Side-chain replacements in a nanobody against a LytR/AlgR family regulator

The target is a LytR/AlgR family response regulator transcription factor from Coprobacillaceae.

Target sequence: MLLKDIFYMERKLRTTFIVTPTHTYSTSEKLEDLLKRLGETFAMPHRSYIINLKMVQEITKDSALLVDGTSIPISRSYYKTLKDQINNLIP

Starting nanobody, numbered sequentially along the chain: QVQLQESGGGLVQPGGSLRLSCAASGFTFSDSAMSWVRQAPGEGREWVSTISARRGTPYYADSVKGRFTIARDNVKNTLYLLMDSLKSDDTAVYYCARRVPNRPPLYYWGQGTQVTVSS

Predicted starting complex, target first:
Amino acid sequence: MLLKDIFYMERKLRTTFIVTPTHTYSTSEKLEDLLKRLGETFAMPHRSYIINLKMVQEITKDSALLVDGTSIPISRSYYKTLKDQINNLIP
Amino acid sequence: QVQLQESGGGLVQPGGSLRLSCAASGFTFSDSAMSWVRQAPGEGREWVSTISARRGTPYYADSVKGRFTIARDNVKNTLYLLMDSLKSDDTAVYYCARRVPNRPPLYYWGQGTQVTVSS
């Protein structure tokens, strides 16, 4: 599995689902632990999600739209940090 | 039922060009993002490109940027991949793919079309 190909991750109960264009994987690892091993192109828009910023089509104040049509919620406390991370990726 | 049928693969020399097509039926094509995925022998599947729904914004893997162009024709319900400047590393079976963001996500695949780049 190539990390650069991940769309997003979602934590549901004790399971983290890792969604890619080709397959959905699962792990017991928590999002905060996974995020430590991921690069700066990944961010948390919400306590239950990690998204790949390179796969983001559009950001509003309450959601991130990914290239495949997936809408990921952005909680209010994460919005400014998320916007700053996206701006840092664009020269 | 969802059907995806790829065509246009073949044998081509390095530096050559091919256009792949994928005929889609059984769903509202214009409302769906569509992808190309490839698989070389002995390797896992590799994402190539995705085009968003409707008029479509294209996104590409780094390995194909500047050489490949994804396009959609929502009247003909057809997805395209225009491949230029082909290299031996591009040799693979190319699949048209649709992922529905259900819970769990649903993945739909065509049967694939072989692209072989060799001198």
């Amino acid at each position: 599995m190539l990390l650069k190909d991940i769309f997003y991750m979602e934590r549901k109960l004790r399971t983290t689902f890792i969604v890619t264009p080709t397959h959905t994987y699962s792990t017991s690892e928590k999002l905060e632990d996974l995020l430590k091993r991921l690069g700066e192109t990944f961010a948390m828009p919400h306590r239950s999600y990690i998204i790949n910023l390179k796969m983001v089509q559009e950001i509003t104040k309450d959601s991130a739209l990914l290239v495949d049509g997936t809408s990921i919620p952005i909680s209010r406390s994460y919005y400014k940090t998320l916007k700053d991370q996206i701006n840092n990726l664009i020269p | 039922q969802v059907q995806l049928q790829e065509s246009g693969g073949g044998l081509v020399q390095p530096g050559g060009s091919l256009r792949l097509s994928c005929a889609a039926s059984g769903f509202t094509f214009s409302d769906s993002a569509m992808s190309w995925v490839r698989q070389a022998p002995g390797e896992g599947r590799e994402w190539v490109s995705t085009i968003s729904a409707r008029r479509g914004t294209p996104y590409y893997a780094d390995s194909v940027k500047g050489r490949f162009t994804i396009a959609r024709d929502n009247v003909k319900n057809t997805l395209y991949l225009l491949m230029d400047s082909l290299k031996s590393d591009d040799t693979a079976v190319y699949y048209c793919a649709r992922r529905v963001p259900n819970r769990p996500p649903l993945y739909y695949w065509g049967q694939g079309t072989q692209v072989t780049v060799s001198s």

Every structure and effect on binding described here is a computer prediction, not a measurement.

What does S52->R + Y107->N do to the binder? Result: the pair is predicted to be harmful. In the parent sequence, S52 in CDR2 grazes target Q57 and V67, while Y107 in CDR3 lies against target P21, T22 and H23 and hydrogen-bonds along T20 to T24. The mutant cannot be placed reliably. Losing the ring is a plausible cause, but neither replacement is tested alone.

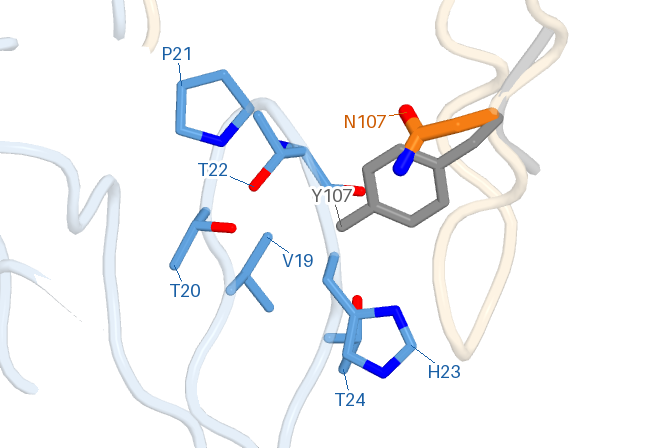
Y107->N beside target V19 to T24, with the old side chain gray, the new one orange and target residues blue. Throughout, dashed lines are the polar contacts of just the one model drawn; the text goes by what most predictions agree on, which may be fewer bonds.

How does T50->Y in CDR2 fare? Result: it is predicted to be harmful. Binder T50 rests against target V67, and with tyrosine no dependable binding mode emerges, perhaps because the ring lacks room.

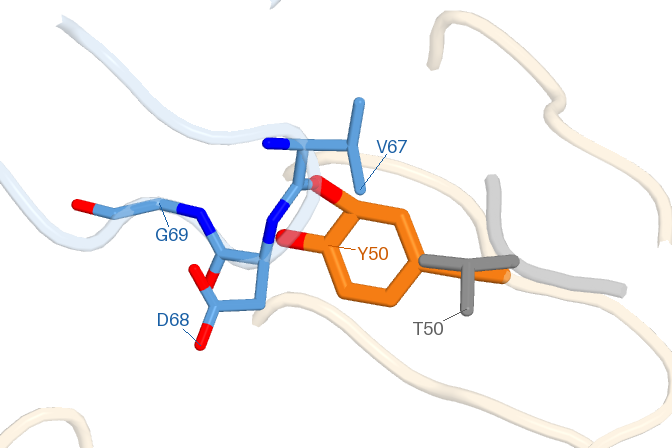
T50->Y near target V67, D68 and G69.

What about A33->V + R99->F, in CDR1 and CDR3? Result: the prediction is harmless but no better, so the parent sequence stays. Binder V33 touches target D68 as alanine does. F99 keeps arginine's contacts with target F7, V19 and D68 but loses the salt bridge to D68, suggesting that the charge is dispensable.

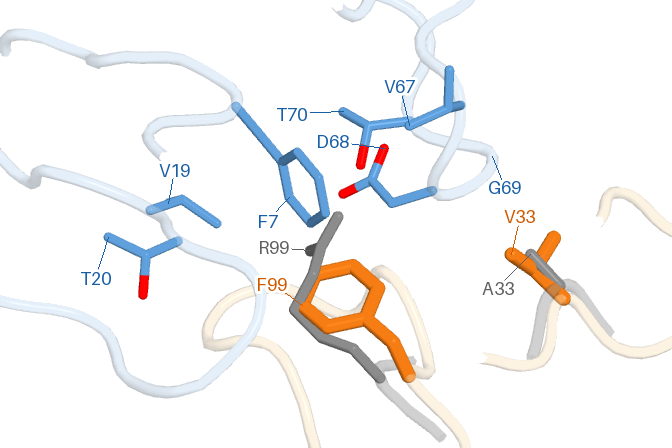
A33->V + R99->F with target F7, V19 and D68.

And R99->Y alone? Result: this is predicted to be helpful, and the mutant becomes the parent sequence. Tyrosine keeps target F7 but gives up V19 and D68. Elsewhere, binder W47 gains contact with target D5, binder Y59 hydrogen-bonds to the backbone of target V56, and binder R45 leaves target T22. The benefit may come from this resettling of the interface.

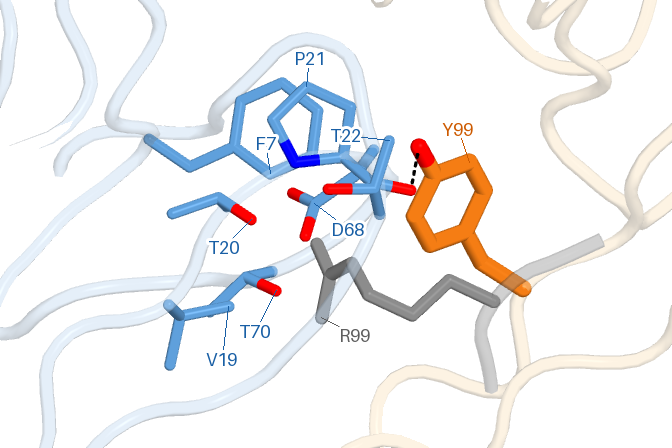
R99->Y with target F7, V19 and D68.

What follows from S52->R + Y99->M? Result: the combination is predicted to be harmful. Binder R52 trades target V67 for a hydrogen bond to Q57, and M99 reaches target F7, V19 and D68. However, binder Y59 loses its bond to target V56. New local contacts need not improve the whole, and either replacement could be responsible.

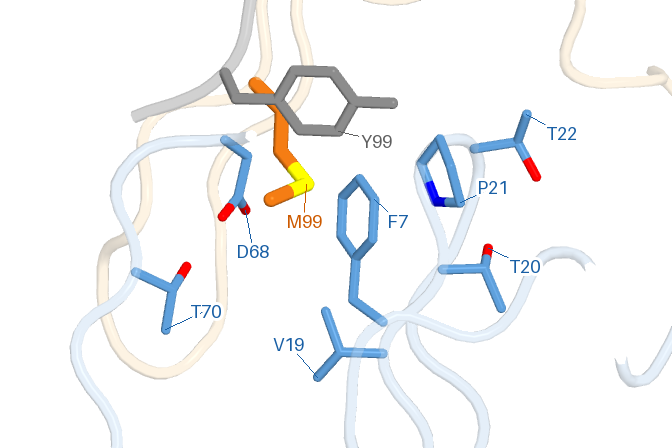
Y99->M with target F7, V19 and D68.

How does the binder take T50->Q + P101->N? Result: the predicted effect is very harmful. In the parent sequence, T50 meets target V67 and P101 in CDR3 meets target G69. The mutant has no trustworthy placement, so a poor fit of the polar amides, or a loop loosened without proline, remains conjecture.

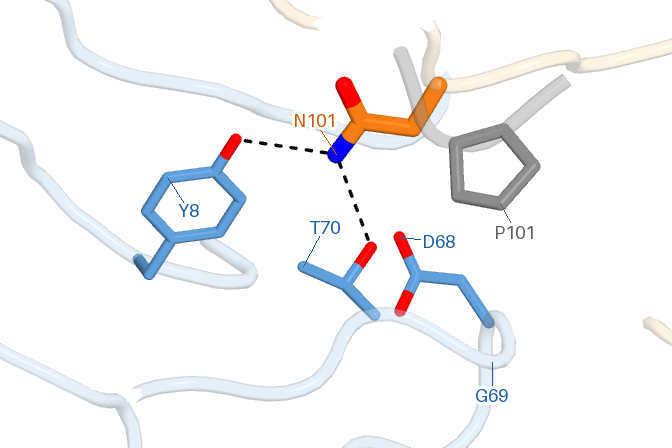
P101->N near target Y8, D68, G69 and T70.

What does L106->F in CDR3 do? Result: it is predicted to be harmful. Neither side chain touches the target consistently, so the contacts do not explain this outcome.

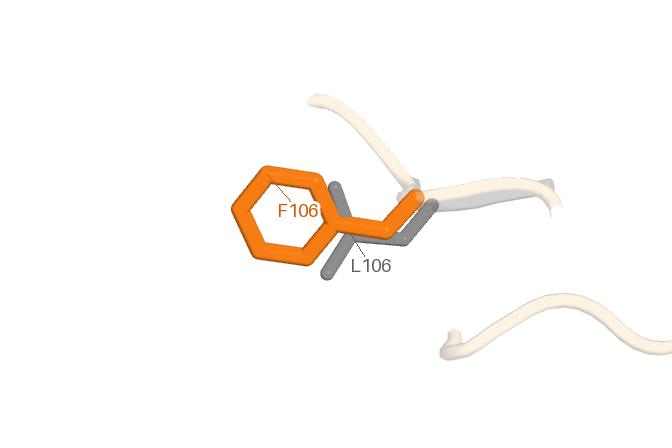
L106->F, with no target residue close enough to draw.

What happens with T57->N in CDR2? Result: it is predicted to be harmless, without gain, and is not kept. Both small polar side chains only brush target Q57 and V67. Binder Y59 loses its bond to target V56 here too, so that loss alone need not be costly.

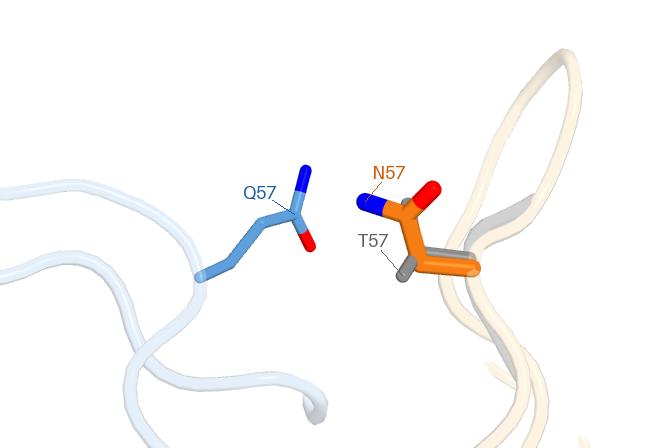
T57->N beside target Q57.

Where does Y59->D + Y99->R lead? Result: this mutant is predicted to be very harmful, and its position on the target is uncertain. It removes the rings that meet target V67 and F7, along with binder Y59's bond to target V56. Since the starting design accommodates R99, suspicion falls on aspartate, a short, charged group facing a hydrophobic surface.

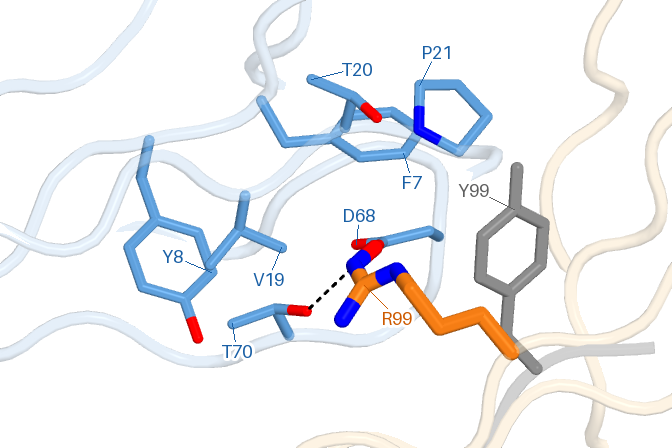
Y99->R with target F7, V19 and D68.

And S52->A + Y99->K? Result: the pair is predicted to be harmless, leaving the parent sequence unchanged. Binder A52 only skims target V67, where serine sits closer. K99 keeps target F7 and forms a salt bridge with D68, while binder Y107 gains a bond to the backbone of target T24. Together these bring no net advantage.

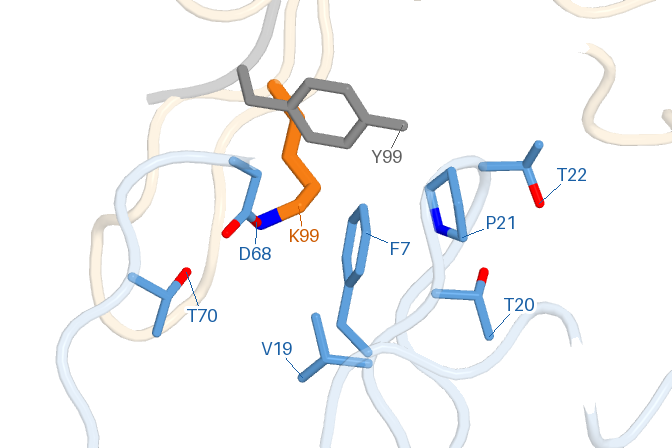
Y99->K with target F7 and D68.

What does A33->K bring? Result: it is predicted to be very harmful. Binder A33 sits against target D68, so lysine might seem a natural partner, yet no reliable complex emerges. The space probably suits alanine or valine but not a long, charged chain.

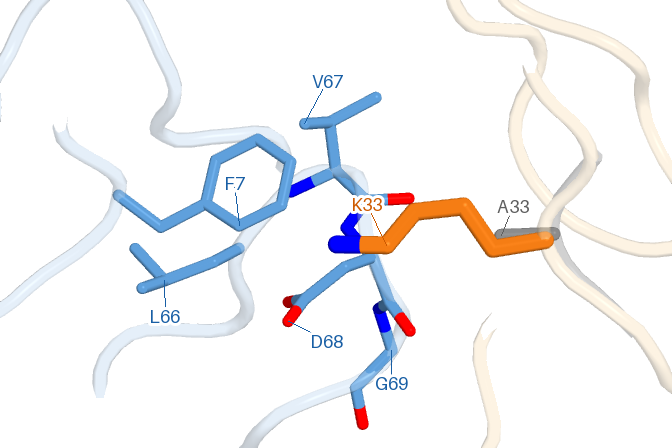
A33->K laid onto the parent sequence's pose, near target F7, V67 and D68.

How does Y107->F compare with the parent sequence? Result: the replacement is predicted to be harmful. The ring still lies against target P21, T22 and H23, but the hydrogen bonds to target T24 and the backbone of T20 and H23 vanish. Only the hydroxyl is removed, which points to those bonds as valuable.

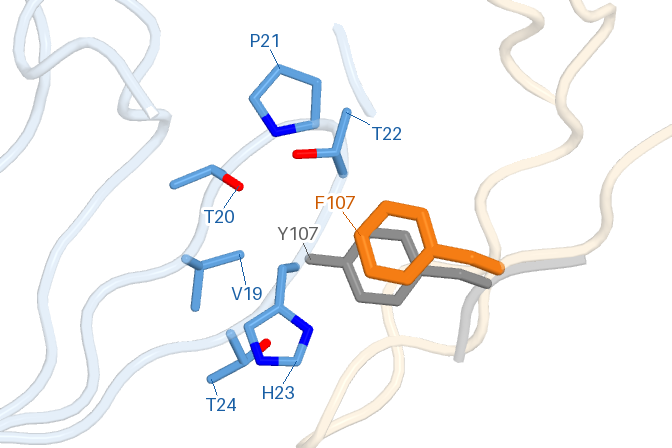
Y107->F along target V19 to T24.

What about Y99->L? Result: leucine is predicted to be helpful and is carried forward. It retains target F7 and adds P21. A compact, branched hydrocarbon may fit between these nonpolar rings better than tyrosine does.

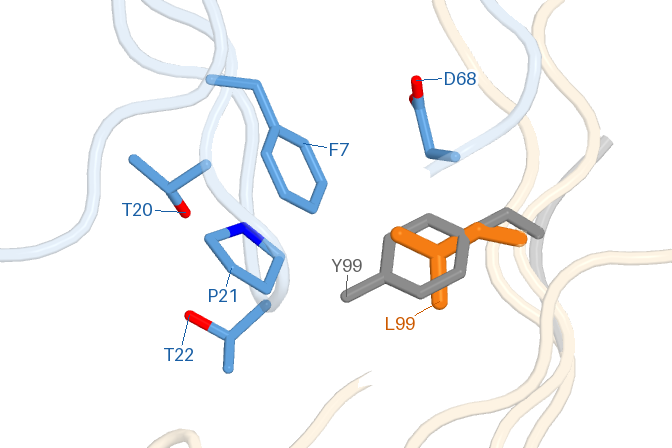
Y99->L with target F7 and P21.

What comes of T57->N + P101->L? Result: the pair is predicted to be helpful, and both enter the parent sequence. Binder position 57 stays peripheral, its glancing contact shifting from target V67 to Q57. Position 101 moves from target G69 and T70 to F7, L66 and D68, and its backbone hydrogen-bonds to target Y8 and D68. Binder A33 also gains target V67, and binder S52 bonds to target Q57.

Because T57->N alone is neutral in an earlier parent sequence, leucine is the likelier cause. It offers a longer hydrophobic reach and a backbone NH that proline lacks.

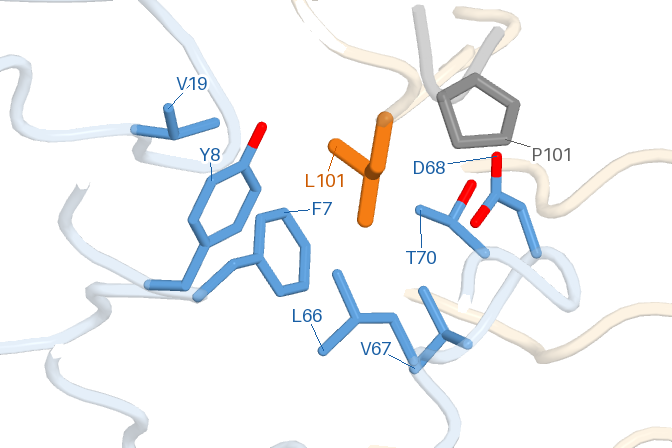
P101->L with target F7, Y8, L66 and D68.

How does Y59->D + R103->W turn out? Result: the prediction is very harmful, with no credible placement. In the parent sequence, Y59 covers target M55 and V67 and bonds to V56, while R103 in CDR3 touches target E10 and hydrogen-bonds to Y49. Both sites change chemistry at once, so the blame cannot be divided.

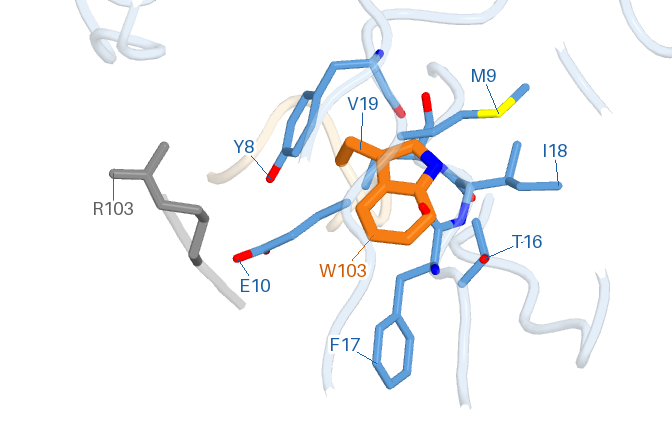
R103->W laid onto the parent sequence's pose, near target Y8, E10 and V19.

And Y59->L + R103->I, at the same positions? Result: this too is predicted to be very harmful, and the complex is again uncertain. Neither new side chain can hydrogen-bond to target V56 or Y49, suggesting that hydrophobic bulk is insufficient at one or both positions.

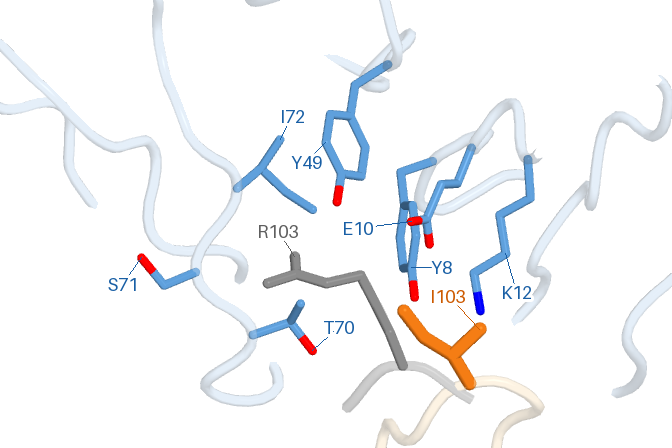
R103->I near target E10, Y49 and I72.

What is the effect of L101->R + P105->L in CDR3? Result: together they are predicted to be very harmful. Binder R101 lies by target G69 and T70, without leucine's hydrophobic contacts or backbone bonds. L105 extends proline's contact with target V19 to F7 and D68. Binder A33 loses target V67, S52 loses its close fit against target Q57, and A53 loses a backbone bond to target V67. Arginine may suit the nonpolar patch poorly, or L105 may compete for it.

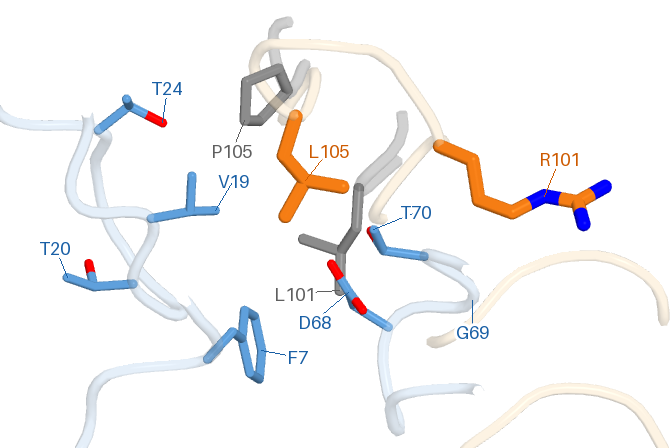
L101->R + P105->L with target F7, V19, D68, G69 and T70.

What does N102->S change? Result: it is predicted to be harmful. Binder N102 hydrogen-bonds to target T70, whereas the shorter serine makes no lasting contact. The backbone bonds from binder A53 to target V67 and binder L101 to target Y8 also go, as does R103's contact with target E10. Asparagine may therefore help hold the loop in place.

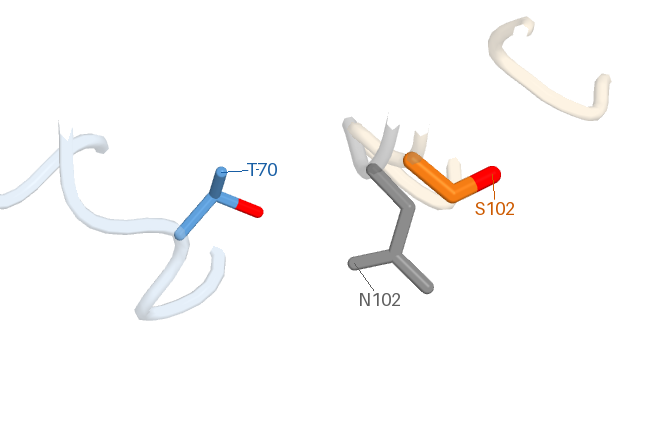
N102->S beside target T70.

The best design carries T57->N + R99->L + P101->L. It is predicted to be far better than the start, with moderate confidence in its modelled interface.

Final sequence: QVQLQESGGGLVQPGGSLRLSCAASGFTFSDSAMSWVRQAPGEGREWVSTISARRGNPYYADSVKGRFTIARDNVKNTLYLLMDSLKSDDTAVYYCARLVLNRPPLYYWGQGTQVTVSS

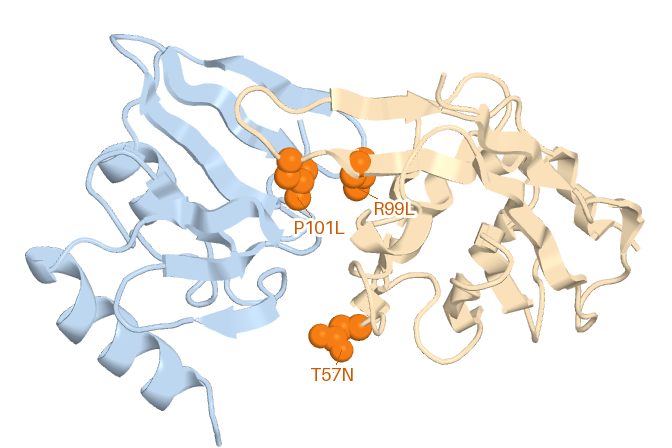
The final complex, with the target pale blue, the binder pale orange and side chains that differ from the start as orange spheres.

What, then, does this target want? The predictions favor leucines at binder positions 99 and 101, around target F7, P21 and L66, with no need for a salt bridge to target D68. They favor tyrosine at 107, whose hydroxyl bonds along target T20 to T24, and asparagine at 102 for target T70. Keeping binder Y59 and R103 is also favored, although that evidence comes only from paired replacements. Framework V37, W47 and W109, never varied, supply contacts around target P21 and T22.

The predictions argue against lysine at binder position 33, tyrosine at 50 and phenylalanine at 106, and against stripping hydrogen-bonding groups from around the hydrophobic center.